Mutating a nanobody against a TlpA family disulfide reductase

The target is a TlpA family protein disulfide reductase from a Chitinophagaceae bacterium.

Target sequence: MGNPVSLADFKGKYVLLDFWASWCVPCRAENPNIVKAFRTYKDKGFTVLGVALERPDDKQLWMDAIHKDQLTWTQVSDFKFWNNDVAKLYGIAAVPQNFLIDPNGKIIEKNIKGEELEKMLTELFVN

Starting nanobody, numbered sequentially along the chain: EVQLVESGGGLVQPGGSLRLSCAASGSTFSIPQMAWYRQAPGKGRELVAGIDTDRTTIYADSVKGRFTISRDNAKNTLYLQMNSLRPEDTAVYYCAFYSLEPTPSGPSEYWGQGTLVTVSS

The two are predicted to dock like this:
């Protein structure tokens, strides 16, 4: 069992680990919902980590997508497309996929989108 | 295997229209999403528009309101209707698709050879 090393940087926060790509149409369509969630809860112990499955030559396309979709949270890519090391570690075989990770690093939900994402975060952060 | 063939390019005056087509071969092939990219001489490739099986669409800001992407699943064909064309739209246009769930034995992306669009008076 491999534990993700990158998540140690986010201890103490809820993290949406978001696997996406600039070429992934349904990922791009969901991005506004994630932006809303981030803006609403970033000061309440919530953040997002974007892991993009980009091709080796697509750095500019990736950066264009981040700017257009206003993805102002931590974004990483190793530019290995479907051989992305983080995606392999988490067993990602499709995009979009995500994991909601609690402050102790435990995965507590997966593949939450749209209204379900908003509902979950409201339950976690609003009394 | 999947082959993508673009057509519909050509020379057109500013303000004119063109309709690009991209035919995918394979009678039982399911195409999860498709996109148009373009590349002007001496520039990097850029996304123009994308569409998935649910007909969710995305567009580059530079073409929004002027270009319309669509697909005909029965014909395995992708279209790009380009209206109000400008000299800045001059480029080779490529259709592409990406698997959203690749298999270990299959390619995860396919590209056409491109079709040239020239917008000039």

All structures and binding effects here are computed predictions, not experimental findings.

1. Problem: Does proline in place of the binder's Ile51 help or harm binding? Solution: It harms predicted binding severely. Ile51, in CDR2, only grazes the target's Val25, yet with proline the model finds no reliable way to dock the nanobody. Proline restricts the backbone and lacks an amide hydrogen, so it probably disturbs the structure that positions neighbouring residues.

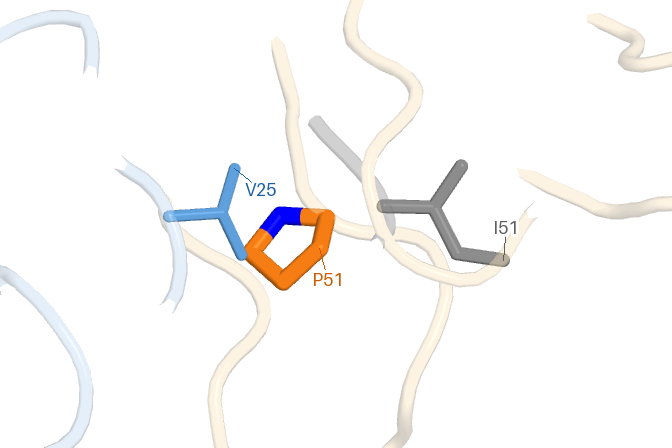
Proline in place of Ile51 near the target's Val25, with the old side chain gray, the new one orange and the target blue. Here and below, any dashes link polar atoms that lie close in one sampled model; the text goes by what most predictions agree on, which may be fewer bonds.

2. Problem: What is the verdict on isoleucine in place of the binder's Leu100? Solution: The predicted effect is detrimental. Leu100, in CDR3, rests against the target's Cys24 and Pro26 and forms a backbone-to-backbone hydrogen bond with its Val95. Isoleucine keeps the bond but loses that packing, and the binder's Tyr98 loses contact with the target's Phe81. Leucine and isoleucine are the same size, which suggests that branching next to the backbone fits poorly here.

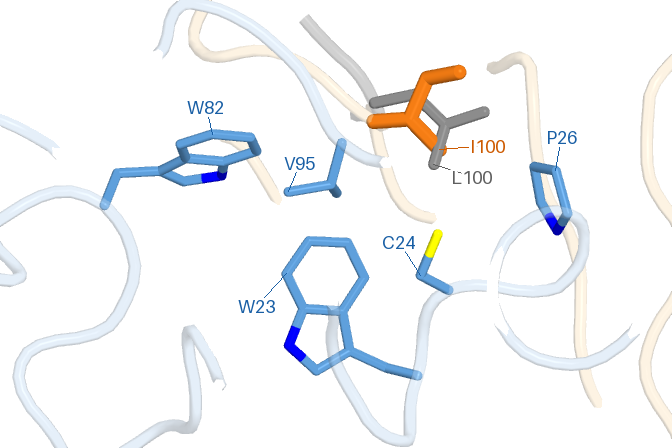
Isoleucine in place of Leu100, with the target's Trp23, Cys24, Pro26, Trp82 and Val95.

3. Problem: Does isoleucine in place of the binder's Thr56 compromise recognition of the target? Solution: No, predicted recognition is essentially unaffected. Thr56, in CDR2, lies against the target's Val25, while isoleucine only brushes Val25 and Ala29. The more hydrophobic side chain seems to find nothing extra to grip, and it is not kept.

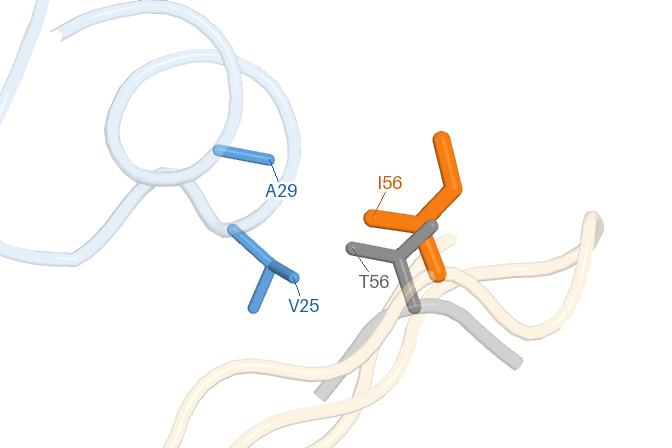
Isoleucine in place of Thr56, with the target's Val25 and Ala29.

4. Problem: Does the candidate with proline in place of Tyr98 outperform the running best? Solution: No, it is predicted to underperform by a wide margin. In the starting design, this CDR3 tyrosine meets two aromatic target residues, Trp23 and Phe81. With proline, no dependable complex emerges, plausibly because the aromatic ring is gone and the backbone is constrained.

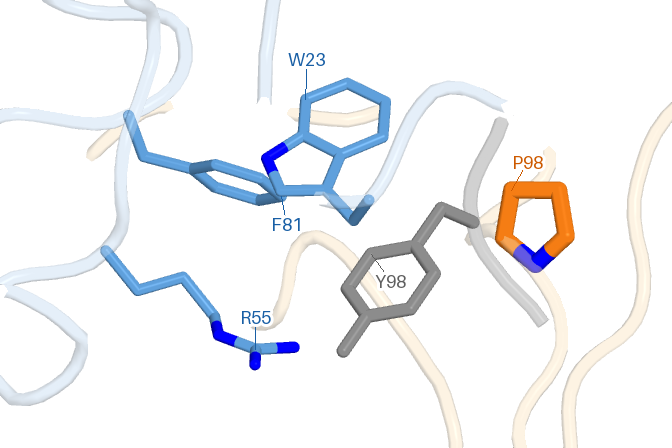
Proline in place of Tyr98, laid onto the earlier design's pose, with the target's Trp23, Arg55 and Phe81.

5. Problem: How does glutamine in place of Ile58 alter the way the binder recognises the target? Solution: Modelled recognition worsens sharply. Ile58, in CDR2, sits against Val25 and Arg28 on a target helix, and the glutamine candidate cannot be placed with confidence. A polar amide is probably a poor partner for valine and the hydrocarbon stretch of arginine.

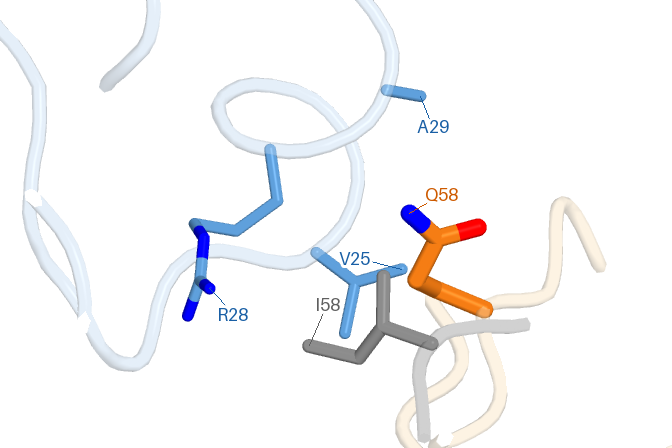
Glutamine in place of Ile58, with the target's Val25, Arg28 and Ala29.

6. Problem: Would the candidate with leucine in place of Glu101 bind less well than the running best? Solution: Yes, it is expected to bind less well. Both side chains at this CDR3 position touch the target's Ala94, so the contacts do not explain the drop.

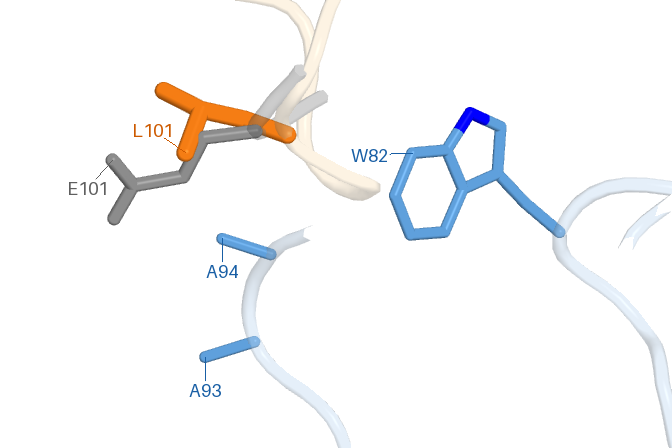
Leucine in place of Glu101, with the target's Trp82, Ala93 and Ala94.

7. Problem: Does glycine in place of the binder's Tyr98 help or harm? Solution: It greatly harms predicted binding. Glycine leaves no side chain to meet the target's Trp23 and Phe81, and the model settles on no trustworthy arrangement. Flexible glycine and rigid proline fare alike, which points to the missing ring as a shared cause.

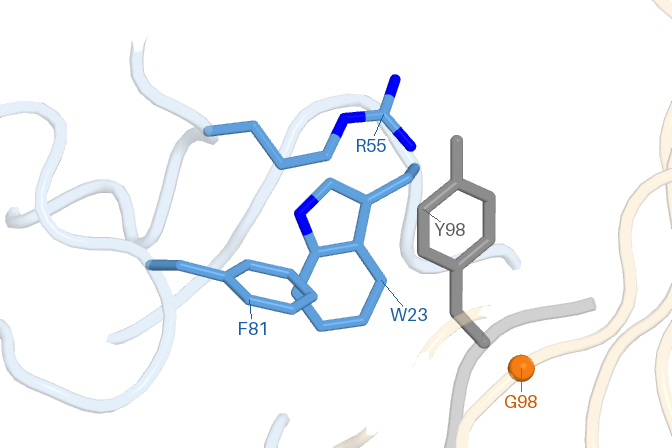
Glycine in place of Tyr98, laid onto the earlier design's pose, with the target's Trp23, Arg55 and Phe81.

8. Problem: What is the verdict on arginine in place of the binder's Glu101? Solution: The predicted effect is beneficial, and this candidate replaces the starting design as the running best. Arginine touches the target's Ala94, as glutamate does, while elsewhere the binder's Trp111 gains contact with the target's Arg55. Since leucine does worse, simply removing the negative charge seems insufficient. A long, positive side chain may suit the loop better, though its own contacts do not show why.

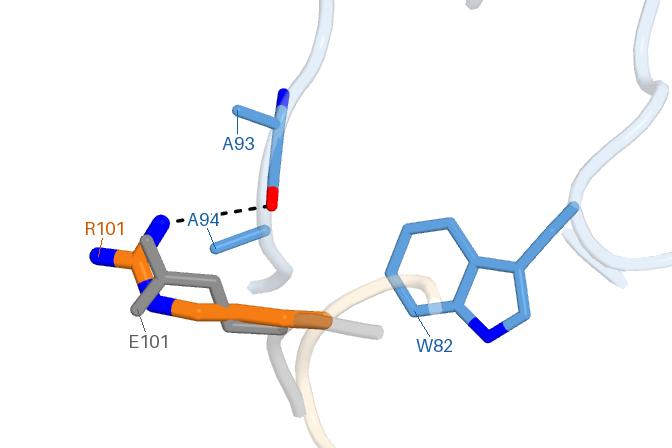
Arginine in place of Glu101, with the target's Trp82, Ala93 and Ala94.

9. Problem: Does proline in place of the binder's Gly50 compromise recognition? Solution: Yes, predicted recognition is badly compromised. Gly50, in CDR2, hardly reaches the target's Val25. Proline presses against that valine, but the binder's Ile58 loses its own contact with it, and Tyr98 and Trp111 lose a hydrogen bond and packing, respectively, with the target's Arg55. Proline may distort CDR2 and shift how the nanobody sits.

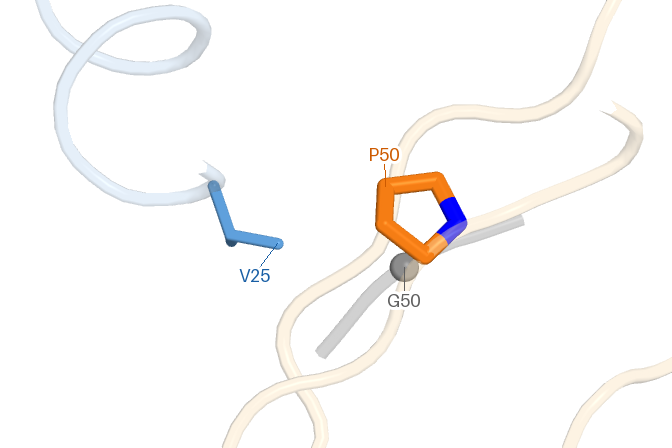
Proline in place of Gly50, with the target's Val25.

10. Problem: Does the candidate with glycine in place of Thr103 outperform the running best? Solution: No, its computed binding falls far short. Neither residue at this CDR3 position keeps a lasting contact with the target, although the binder's Tyr98 loses its hydrogen bond and packing with the target's Arg55. The effect appears indirect, perhaps because glycine loosens the loop.

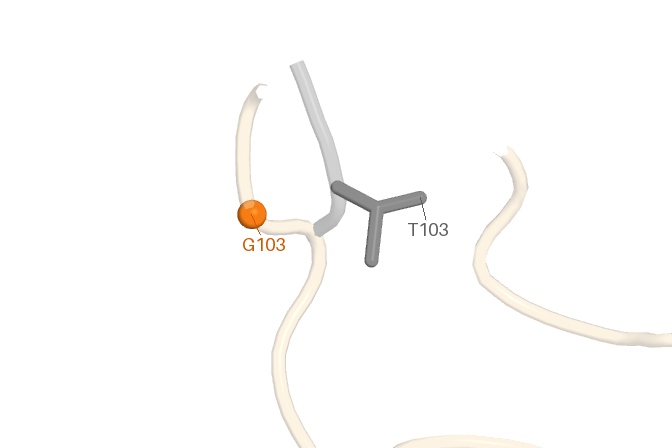
Glycine in place of Thr103, with no target residue close enough to be drawn.

11. Problem: How does tryptophan in place of the binder's Leu100 alter recognition? Solution: Predicted recognition becomes far worse. Leucine fits against the target's Cys24 and Pro26 while its backbone bonds to Val95, whereas tryptophan yields no convincing bound structure. The double ring is probably too bulky for this spot.

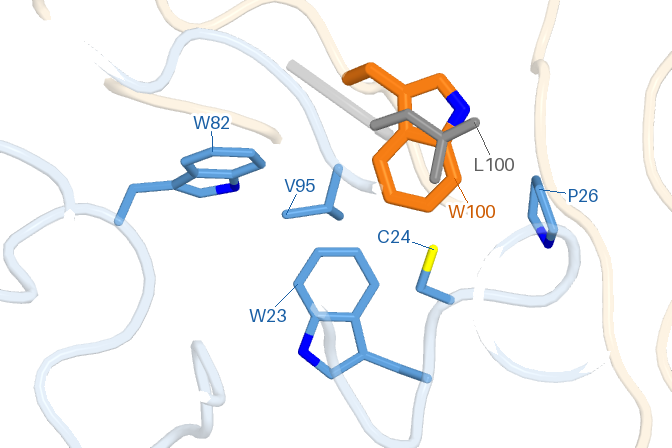
Tryptophan in place of Leu100, with the target's Trp23, Cys24, Pro26, Trp82 and Val95.

12. Problem: Would the candidate with arginine in place of Pro102 bind less well than the running best? Solution: No, it is predicted to bind better, so Arg102 joins Arg101 in the running best. Arginine preserves this CDR3 position's packing against the target's Trp82 and Ala93 and adds a backbone-to-backbone hydrogen bond with Ala93. Unlike proline, it has a backbone amide hydrogen to donate, which may explain the gain. The binder's Tyr98 again loses its contacts with the target's Arg55, so that loss alone is unlikely to explain the Gly103 result.

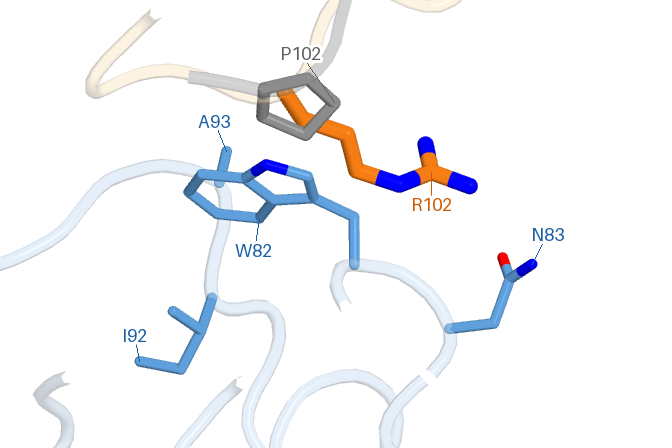
Arginine in place of Pro102, with the target's Trp82, Asn83, Ile92 and Ala93.

13. Problem: Does phenylalanine in place of the binder's Leu100 help or harm? Solution: It does major harm to modelled binding. The backbone bond to the target's Val95 and the contact with Pro26 survive, but the contact with Cys24 disappears. Isoleucine, tryptophan and phenylalanine are all hydrophobic and all fall short, so leucine's particular shape seems to matter.

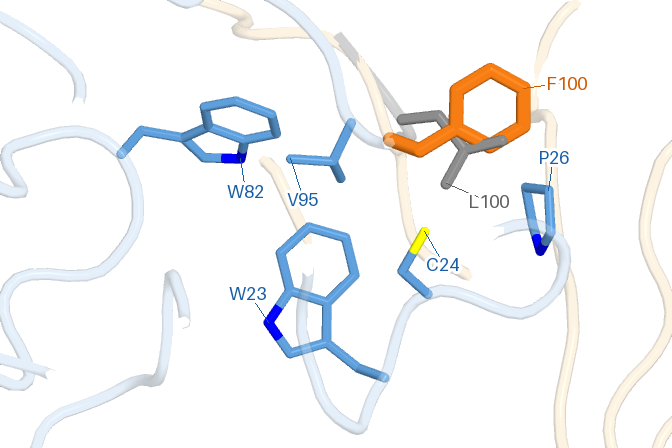
Phenylalanine in place of Leu100, with the target's Trp23, Cys24, Pro26, Trp82 and Val95.

14. Problem: What is the verdict on histidine in place of the binder's Tyr98? Solution: The mutation is predicted to be beneficial and is carried forward with both arginines. By this stage tyrosine lies against the target's Trp23 but no longer its Phe81, whereas histidine reaches both. Together with the proline and glycine results, this suggests that the site favors an aromatic ring, and that a smaller one fits the current loop better.

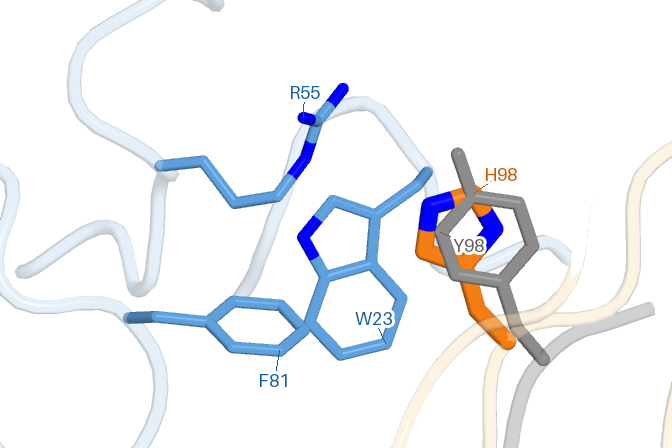
Histidine in place of Tyr98, with the target's Trp23, Arg55 and Phe81.

15. Problem: Does phenylalanine in place of the binder's Asp52 compromise recognition? Solution: Yes, predicted recognition suffers. Asp52, in CDR2, only skims the target's Val25 and Pro26. Phenylalanine settles against both, and the binder's Leu100 gains contact with the target's Trp23. However, the binder's His98 and Ser108 both let go of the target's Phe81, a loss that may outweigh the new packing.

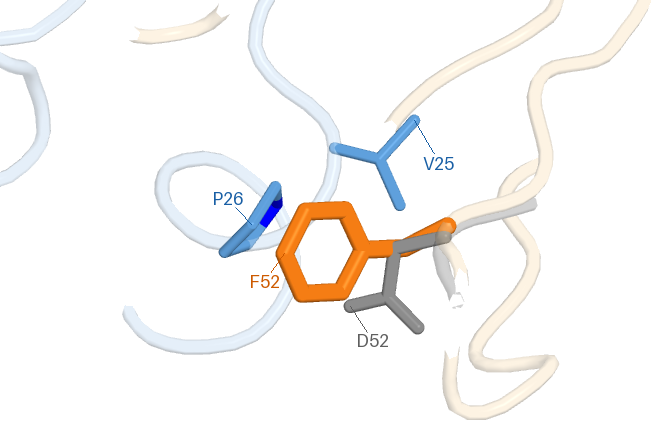
Phenylalanine in place of Asp52, with the target's Val25 and Pro26.

16. Problem: Does the candidate with tyrosine in place of Ser108 outperform the running best? Solution: No, its predicted binding is on par, and the mutation is not kept. Ser108, in CDR3, touches the target's Phe81. Tyrosine reaches both Phe81 and Trp82, but the binder's His98 loses Phe81, so the changes may cancel out.

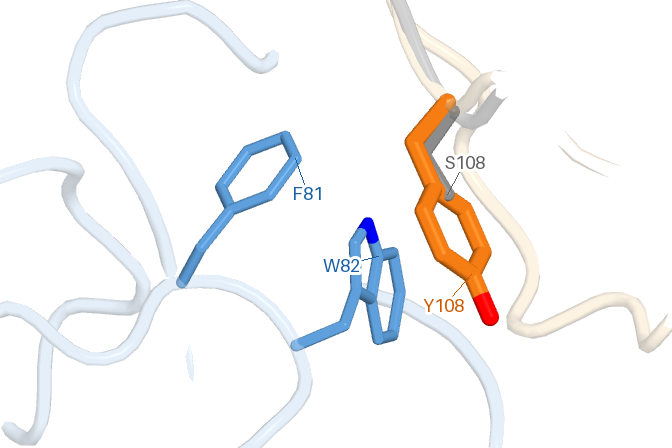
Tyrosine in place of Ser108, with the target's Phe81 and Trp82.

The best design overall is candidate 14, with histidine in place of Tyr98 and arginine in place of both Glu101 and Pro102. It is predicted to bind far better than the starting nanobody, and its interface is modelled with confidence.

Final sequence: EVQLVESGGGLVQPGGSLRLSCAASGSTFSIPQMAWYRQAPGKGRELVAGIDTDRTTIYADSVKGRFTISRDNAKNTLYLQMNSLRPEDTAVYYCAFHSLRRTPSGPSEYWGQGTLVTVSS

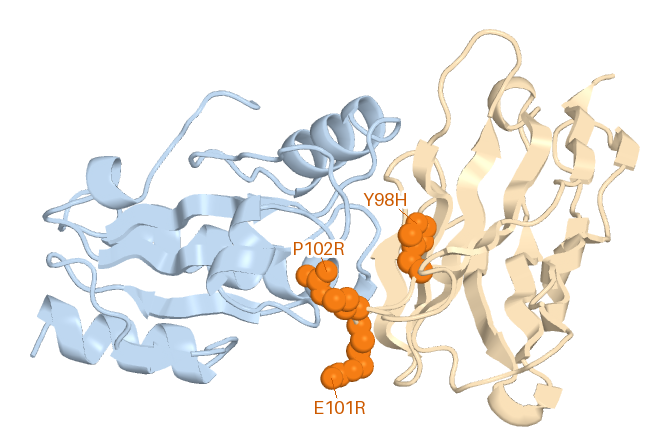
The final complex, with the target pale blue, the binder pale orange and the mutated side chains His98, Arg101 and Arg102 as orange spheres.

What does this target want from a binder? In CDR3, the predictions favor a compact aromatic ring at position 98 against the target's Trp23 and Phe81, and leucine at 100 against its Cys24 and Pro26, with a backbone bond to Val95. They favor arginine at 102, which in the final model packs against the target's Trp82 and Ala93 and hydrogen-bonds to the backbone of each. Arginine is also preferred at 101, although it has no steady target contact in that model.

Outside CDR3, the predictions favor hydrophobic Ile58 against the target's Val25 and Arg28. Several untested contacts also appear in both the starting and final complexes: the binder's Gln33 bonds to the backbone of the target's Trp23 and Val25, its Tyr37 meets the target's Leu61, and its Asp61 and Glu109 form salt bridges with the target's Lys68 and Arg55, respectively.

The predictions argue against proline at binder positions 50, 51 or 98, glycine at 98 or 103, glutamine at 58, leucine at 101, and isoleucine or large rings at 100. Added bulk brings no predicted gain at 56 or 108 and a loss at 52, so a new contact is best weighed against those it displaces.